# Mutating a minibinder against a DUF1330 protein

The target is a DUF1330 domain-containing protein from Alphaproteobacteria.

Target sequence: MNMNIITSSFASAAFAFCLMIANPVMAEEEPTPTYLLANLSVTDFDAYSRDYANLLGPLLTKAGAEILVVSPNVKTLEGDYAPNLTIVVKFPSASAADAYFGSSEYGALRPARQANTVGAASTLVLAPQFVYPAE

Starting binder sequence: QSFKYQVKQIAKAENYEEALELMKELLEDLEEDLEDEEAKRNYDLIKSWYEAFEVAKENGGSFKNGLQFFRFAFLN

A model of the two together, with the target as the first chain:
């Protein structure tokens, strides 16, 4: 009568055991670059630069970041979206990007970015570098 | 030497060791005048860069990338 219950209990224990074994002890290296892609609608470029962007340098340096694009010359090819500042920053890994954006130092600067941009017309996203599937 | 001159010298550094030594020299000069509001702000700013370059060097980060962030911040 209770064989299904006993079998389910053993299957649950075996499943949990396999999950523990499948979780490696060492964290994997994070070799895949991760990119910040930001399109901002800046309302006050002087305040944005003074109170936010010009203060990011030390944090970006600590994160090992590389600026690829910082451009007010945005050309919208399609759609109603018309930002006035496009930014691409390459981080060496997802962990580096997460550490940067999750840092207390970045968090202290975020309000100045938010105060000087239109949030509903601005995006900041992280995306990993495209990697073809292993053969 | 003036703050602008010393910043330009840092911006020309070829490696972490040179940049850090020049930043240290600038910090020492600014320490002599911390009662001045501008000198205090400059001290705090250069100190944050010094610490960032120390971390980047320890982690094997690209000197060229770090220097370009520094140049962008100061030499627009």
């Amino acid at each position: 009568m209770n064989m299904n219950i006993i079998t389910s209990s053993f299957a649950s224990a075996a499943f949990a055991f396999c999950l523990m074994i499948a979780n490696p002890v060492m964290a994997e290296e994070e070799p895949t670059p991760t990119y910040l892609l930001a399109n901002l609608s800046v309302t006050d470029f002087d305040a944005y630069s003074r109170d936010y962007a010009n203060l990011l340098g030390p944090l970006l340096t600590k994160a090992g970041a590389e600026i690829l694009v910082v451009s007010p010359n945005v050309k919208t090819l399609e759609g109603d979206y018309a930002p006035n500042l496009t930014i691409v920053v390459k981080f060496p890994s997802a962990s580096a990007a997460d550490a940067y954006f999750g840092s207390s130092e970045y968090g202290a600067l975020r309000p100045a970015r938010q105060a000087n941009t239109v949030g509903a017309a601005s995006t900041l996203v992280l995306a990993p570098q495209f990697v073809y599937p292993a053969e | 030497q003036s703050f602008k001159y010393q910043v330009k010298q840092i911006a020309k550094a070829e490696n972490y060791e040179e940049a850090l030594e020049l930043m240290k020299e600038l910090l020492e000069d600014l320490e002599e005048d911390l009662e001045d509001e501008e000198a205090k702000r400059n001290y705090d700013l250069i100190k944050s860069w010094y610490e960032a370059f120390e971390v980047a060097k320890e982690n094997g980060g690209s000197f060229k990338n770090g220097l370009q962030f520094f140049r962008f911040a100061f030499l627009n």

All structures and outcomes here are model predictions, and none has been tested experimentally.

## 1. Position 69

Does the p.Phe69Leu design retain less predicted affinity than the starting binder? No, it holds more and becomes the reference. On binder helix 4, phenylalanine packs against target Leu60, Ala65, Glu66 and Ile67. Leucine keeps Leu60 and Ile67 and adds Thr61 as the pose shifts, so a smaller hydrophobic group may settle better here.

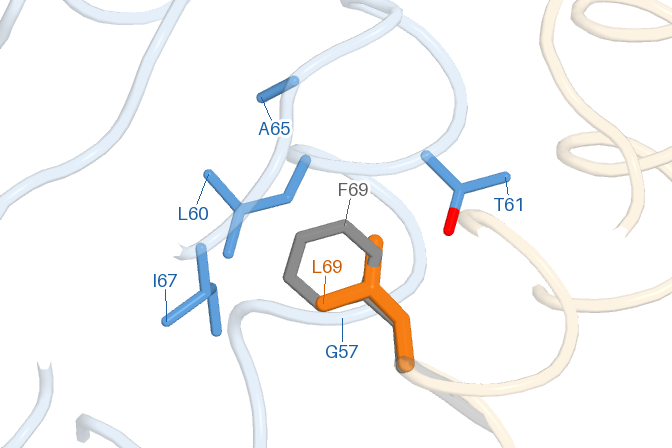
p.Phe69Leu near target Leu60, Thr61 and Ile67, with the old binder overlaid on the new pose: old side chain gray, new orange, target residues blue. Only one of the repeated predictions is pictured each time, with dashes for its possible hydrogen bonds; some don't hold up in repeat predictions, and the text doesn't count them.

## 2. Positions 54 and 65

If the reference acquires p.Glu54Lys and p.Asn65Ser, which way does predicted binding move? Sharply downward. Binder position 54 has no steady target contact either way. Binder Asn65 hydrogen-bonds to the target's Ala65 backbone and packs on its Glu66, whereas the shorter serine only grazes them in a shifted pose. That may matter, but neither mutation is isolated.

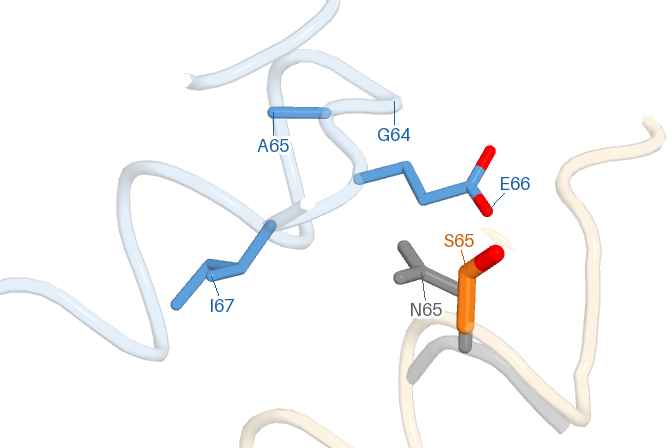
p.Asn65Ser beside target Ala65 and Glu66.

## 3. Position 49

Does the p.Trp49Tyr design lose predicted affinity? Yes. Both rings, on binder helix 3, lie against target Gly57 and Pro58. The pose shifts and binder Leu45 reaches that proline too, so the contacts offer no clear explanation.

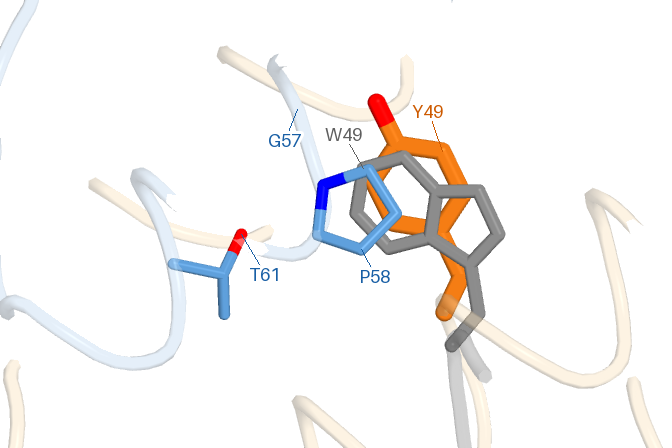
p.Trp49Tyr against target Gly57 and Pro58.

## 4. Positions 52 and 65

Is less affinity expected with p.Ala52Arg and p.Asn65Ser? Yes, far less, and no reliable pose emerges. Binder Ala52 normally nestles against target Pro58, Thr61 and Lys62, where arginine probably lacks room. Serine also replaces a hydrogen-bonding asparagine, so either could contribute.

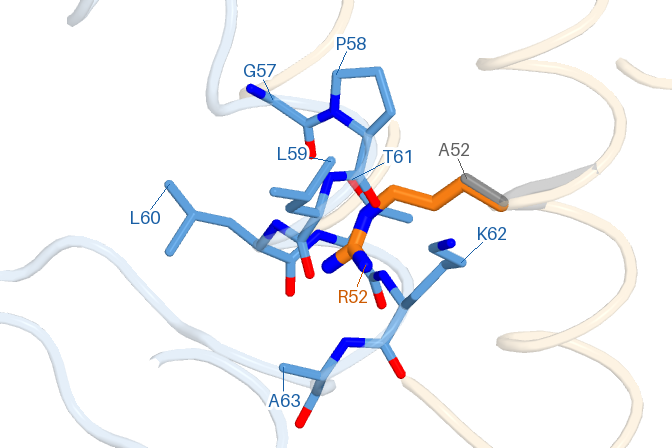
p.Ala52Arg overlaid on the earlier pose, near target Pro58, Thr61 and Lys62.

## 5. Position 58

Where would p.Glu58Asn take binding? Probably nowhere: the prediction stays about flat, and the reference stands. Neither side chain at this helix 3 position steadily touches the target, which may be why its charge is dispensable.

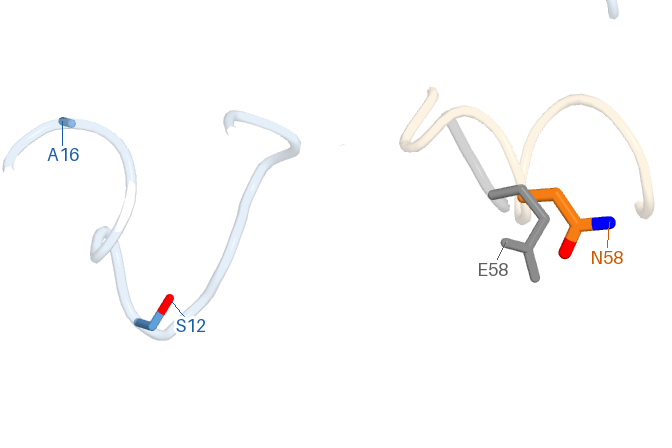
p.Glu58Asn with target Ser12 and Ala16.

## 6. Position 52

Does p.Ala52Lys cost predicted affinity? Yes, a great deal, leaving no trustworthy pose. Alanine's methyl group fits closely against the target helix. Lysine is much longer and would bring positive charge near target Lys62, so crowding and repulsion are both plausible.

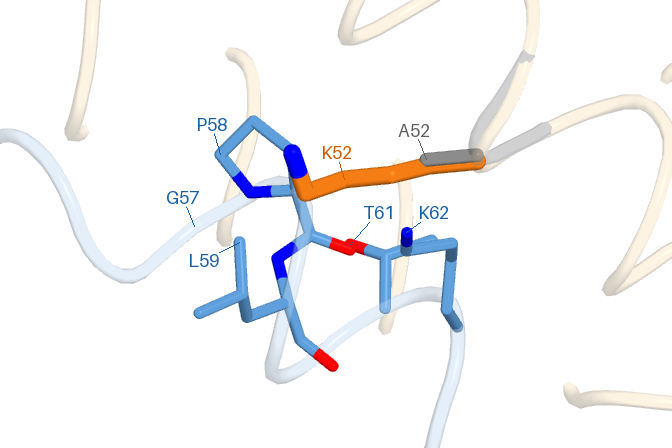
p.Ala52Lys overlaid on the earlier pose, near target Pro58, Thr61 and Lys62.

## 7. Positions 48 and 65

Does a design with p.Ser48Gln and p.Asn65His retain less modelled affinity? No, it holds more, and both mutations enter the reference. Binder Gln48 packs on target Pro58, as serine does. Histidine trades asparagine's bond to the target's Ala65 backbone for one to Glu66. As the pose shifts, binder Ala56 meets target Thr61 and binder Ala52 leaves target Lys62. Neither mutation can claim the gain alone.

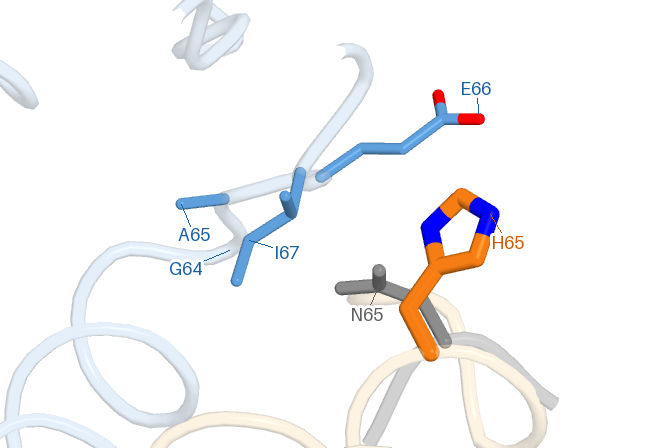
p.Asn65His beside target Ala65 and Glu66.

## 8. Position 49

Suppose this reference acquires p.Trp49Tyr: which way does binding go? Downward, the model predicts. Tyrosine still covers target Gly57 and Pro58, and binder Leu45 and Ala52 gain contacts. However, binder His65 loses its hydrogen bond to target Glu66 and binder Ala56 leaves target Thr61, which may outweigh those gains.

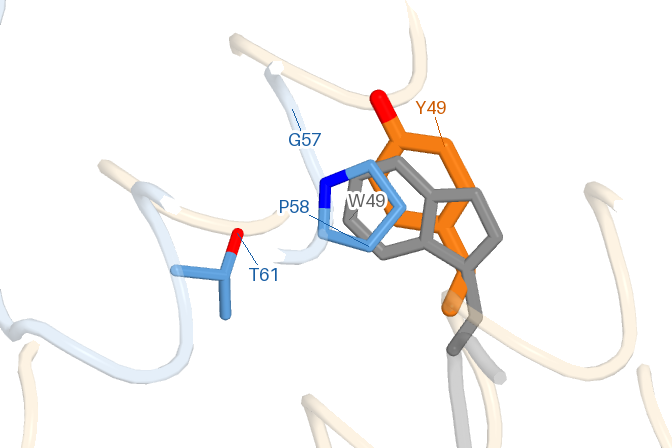
p.Trp49Tyr beside target Gly57, Pro58 and Thr61.

## 9. Positions 49 and 61

Is predicted affinity lost with p.Trp49Tyr and p.Gly61Gln? Yes. Tyrosine keeps tryptophan's partners. In the binder's loop, glutamine reaches target Gly64 where glycine has no steady contact, but the pair still falls short, as tyrosine alone does.

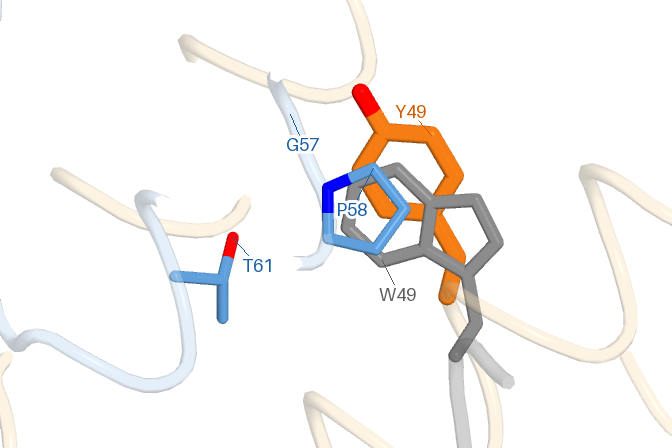
p.Trp49Tyr near target Gly57 and Pro58.

## 10. Positions 49 and 69

Do p.Trp49Tyr and p.Leu69Thr leave less computed affinity? No, about the same, and the reference stands. Tyrosine stays on target Gly57 and Pro58. Threonine gives up leucine's packing on target Leu60, keeps Ile67, and hydrogen-bonds to Thr61 and the Gly57 backbone. Since tyrosine alone is unfavorable here, threonine appears to compensate, perhaps through these bonds.

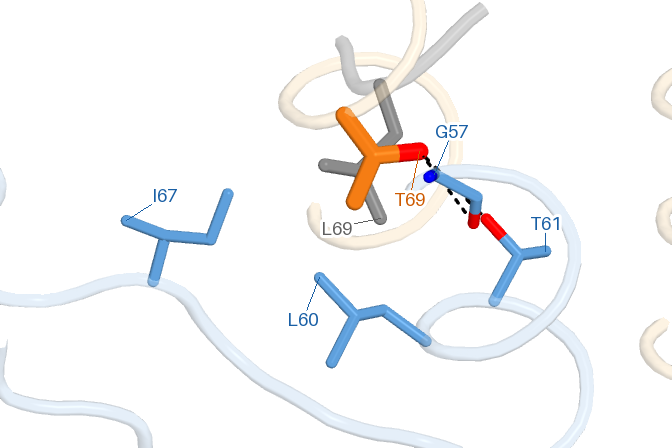
p.Leu69Thr among target Gly57, Leu60, Thr61 and Ile67.

## 11. Positions 49 and 65

If the reference takes on p.Trp49Tyr and p.His65Asn, where does predicted binding move? Steeply downward. Tyrosine keeps the ring's contacts, while asparagine packs on target Glu66 without histidine's hydrogen bond. The drop exceeds tyrosine's own, implicating asparagine in this setting. Yet tyrosine alone also loses that bond, so the explanation is incomplete.

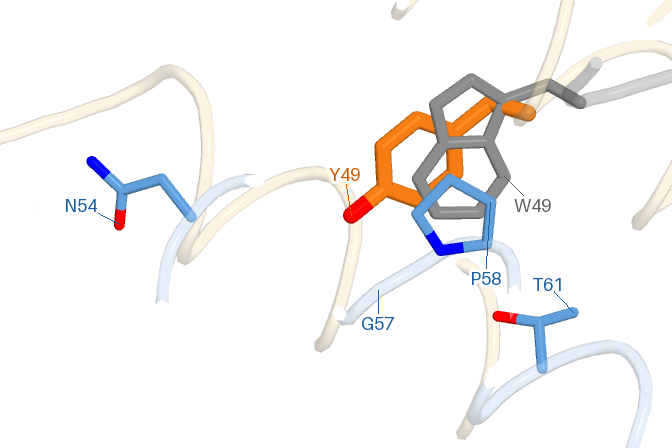
p.Trp49Tyr with target Asn54, Gly57 and Pro58.

## 12. Position 69

Does the p.Leu69Trp design lose predicted affinity? No, it is roughly preserved, and leucine stays. Tryptophan keeps target Leu60 and Ile67, leaves Thr61, reaches Gly57 and Val89, and hydrogen-bonds to the Ala65 backbone. There seems to be room for bulk, but more contacts need not mean a better design.

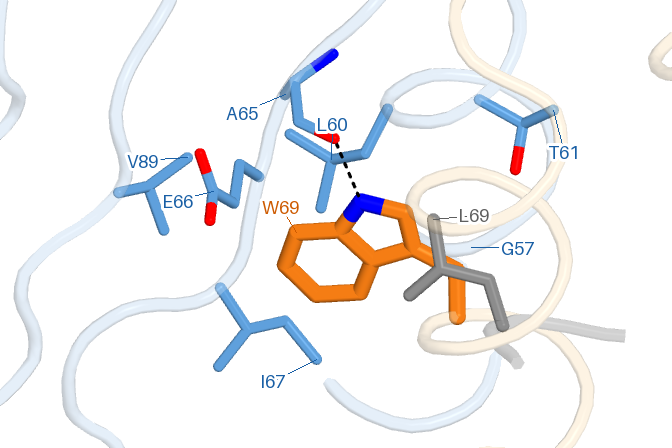
p.Leu69Trp among target Gly57, Leu60, Ala65, Ile67 and Val89.

## 13. Position 52

Does p.Ala52Phe leave less predicted affinity? Yes, far less, with no dependable pose. Alanine sits against target Pro58 and Thr61. An uncharged ring fares as poorly as lysine, which points to size as the likely problem.

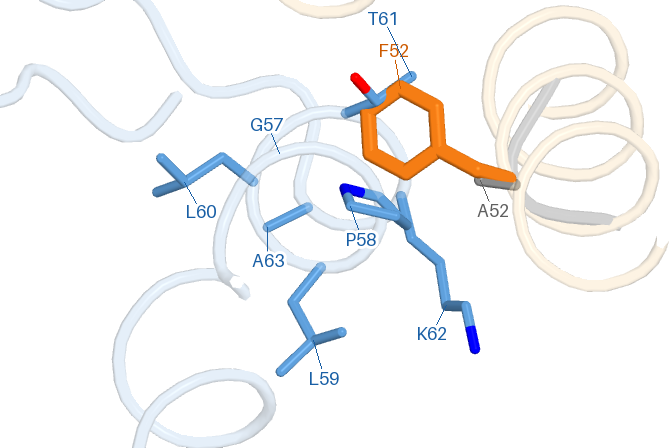
p.Ala52Phe overlaid on the earlier pose, near target Pro58 and Thr61.

## 14. Position 49

Which direction would binding take with p.Trp49Gln? Far downward, by prediction, and the model cannot place the binder confidently. Target Gly57 has no side chain, so it and Pro58 offer a surface suited to a flat ring. Flexible, polar glutamine probably covers it poorly.

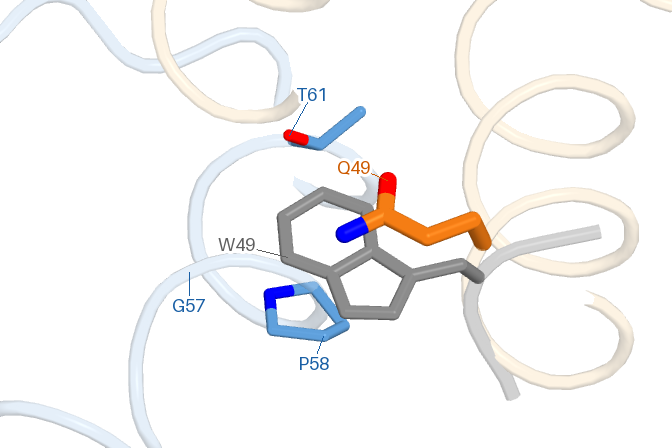
p.Trp49Gln with target Gly57 and Pro58.

## 15. Positions 66 and 69

Do p.Gly66Ala and p.Leu69Thr cost predicted affinity? No, the design gains and becomes the reference. Binder position 66 only brushes target Thr61 either way, though alanine may steady helix 4. Threonine swaps leucine's packing on target Leu60, Thr61 and Ile67 for Gly57, and binder Ala52 regains target Lys62. These contacts do not clearly explain the gain or divide the credit.

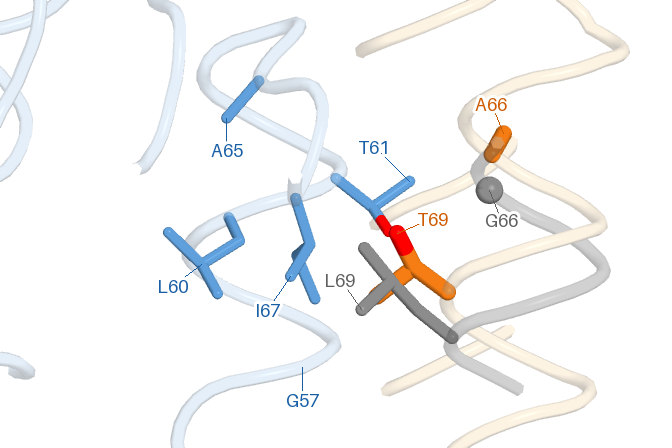
p.Leu69Thr and p.Gly66Ala near target Gly57, Thr61 and Ile67.

## 16. Position 49

Does p.Trp49Tyr retain less predicted affinity than this reference? No, it holds more and is carried forward. The ring still lies on target Gly57 and Pro58, while binder Leu45 gains target Leu55 and Pro58, and binder Ala66 packs on target Thr61. The smaller ring may let the helices settle closer when the binder carries Ala66 and Thr69. A mutation's value can depend on its neighbors.

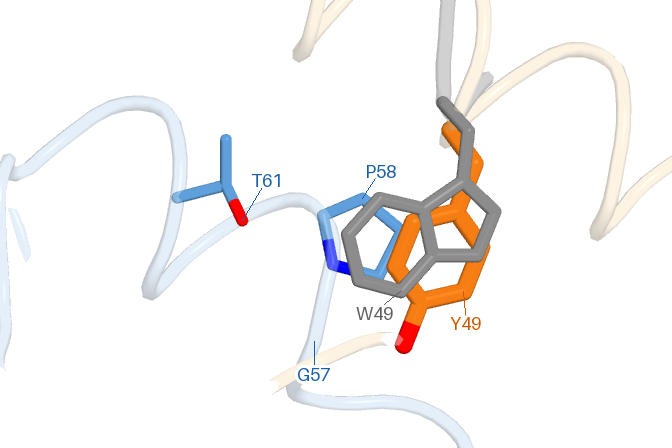
p.Trp49Tyr alongside target Gly57, Pro58 and Thr61.

## 17. Positions 53 and 65

Were the reference to acquire p.Phe53Lys and p.His65Arg, where would predicted binding go? Sharply down. Lysine loses phenylalanine's packing on target Thr61. Arginine keeps target Glu66 and adds Ala65, but forms no salt bridge. Binder Thr69 also loses its hydrogen bond to the target's Gly57 backbone. These losses may contribute, though neither mutation is tested alone.

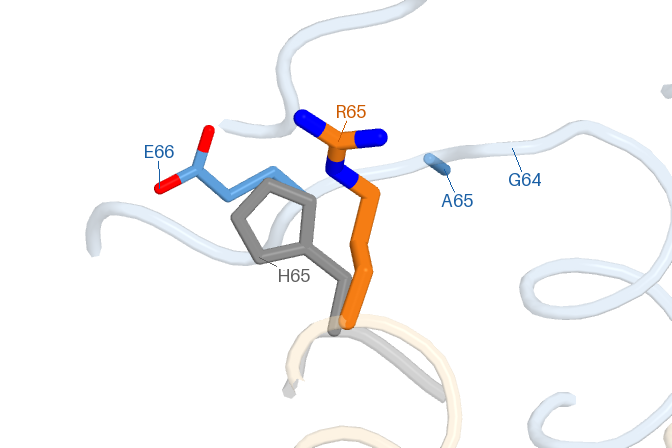
p.His65Arg beside target Ala65 and Glu66.

## 18. Positions 61, 65 and 72

Is predicted affinity lost with p.Gly61Gln, p.His65Asn and p.Phe72Val? No, it rises, and all three join the reference. Glutamine skims the target from Thr61 to Gly64, and asparagine keeps histidine's packing on Glu66. On helix 4, valine retains target Ile67 but drops phenylalanine's contacts with Ala53 and Val70. Binder Thr69 now packs on target Ile67, perhaps helped by the reduced bulk, but no single cause is established.

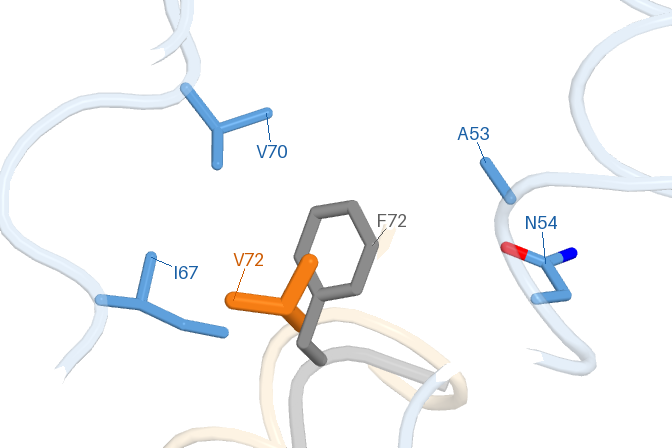
p.Phe72Val near target Ala53, Ile67 and Val70.

## 19. Positions 45, 48 and 73

Does a design with p.Leu45Tyr, p.Gln48Val and p.Ala73Leu retain less modelled affinity? Yes, far less. Tyrosine keeps target Leu55 but loses Pro58, which valine still touches. Leucine trades alanine's contact with target Asn54 for Leu56, Gly57 and Ile67, and binder Thr69 loses its bond to the target's Gly57 backbone. Added bulk may disturb that bond, but the three effects cannot be separated.

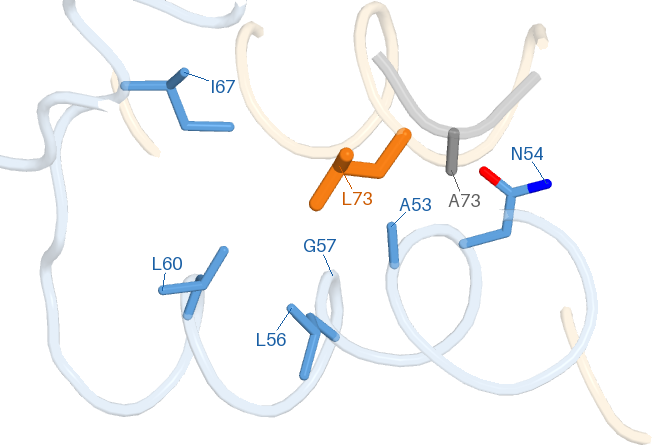
p.Ala73Leu among target Asn54, Leu56, Gly57 and Ile67.

## What does this target want from a binder?

Design 18 is the best overall, with a confidently modelled interface and predicted binding far better than at the start. It carries p.Ser48Gln, p.Trp49Tyr, p.Gly61Gln, p.Gly66Ala, p.Phe69Thr and p.Phe72Val.

Final binder sequence: QSFKYQVKQIAKAENYEEALELMKELLEDLEEDLEDEEAKRNYDLIKQYYEAFEVAKENGQSFKNALQTFRVAFLN

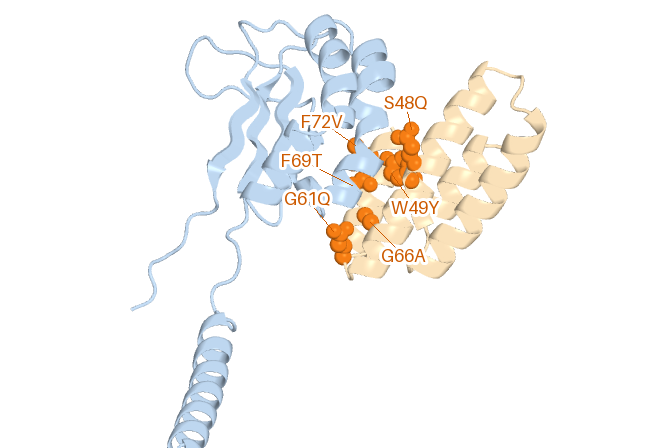
The final complex, with the target pale blue, the binder pale orange and side chains that differ from the start as orange spheres.

On binder helix 3, the predictions favor an aromatic ring at 49 over target Gly57 and Pro58, and tiny Ala52 against Pro58, Thr61 and Lys62. Binder Leu45, Gln48 and Phe53 extend this packing, while binder Arg41 forms a salt bridge with target Asp51.

On helix 4, they favor Thr69, whose hydroxyl can bond to target Thr61 and the Gly57 backbone, together with binder Ala66. In that setting, tyrosine is preferred to tryptophan at 49. Compact binder Val72 and Ala73 meet target Ile67 and Asn54, respectively, though their separate contributions are unknown. Binder position 65 faces target Glu66 and accepts asparagine or histidine, depending on context.

The predictions argue most clearly against bulk at binder position 52 and against giving up the ring at 49. More tentatively, they discourage Lys53, Ser65, Arg65 and larger side chains at 45 and 73, all seen only in combinations.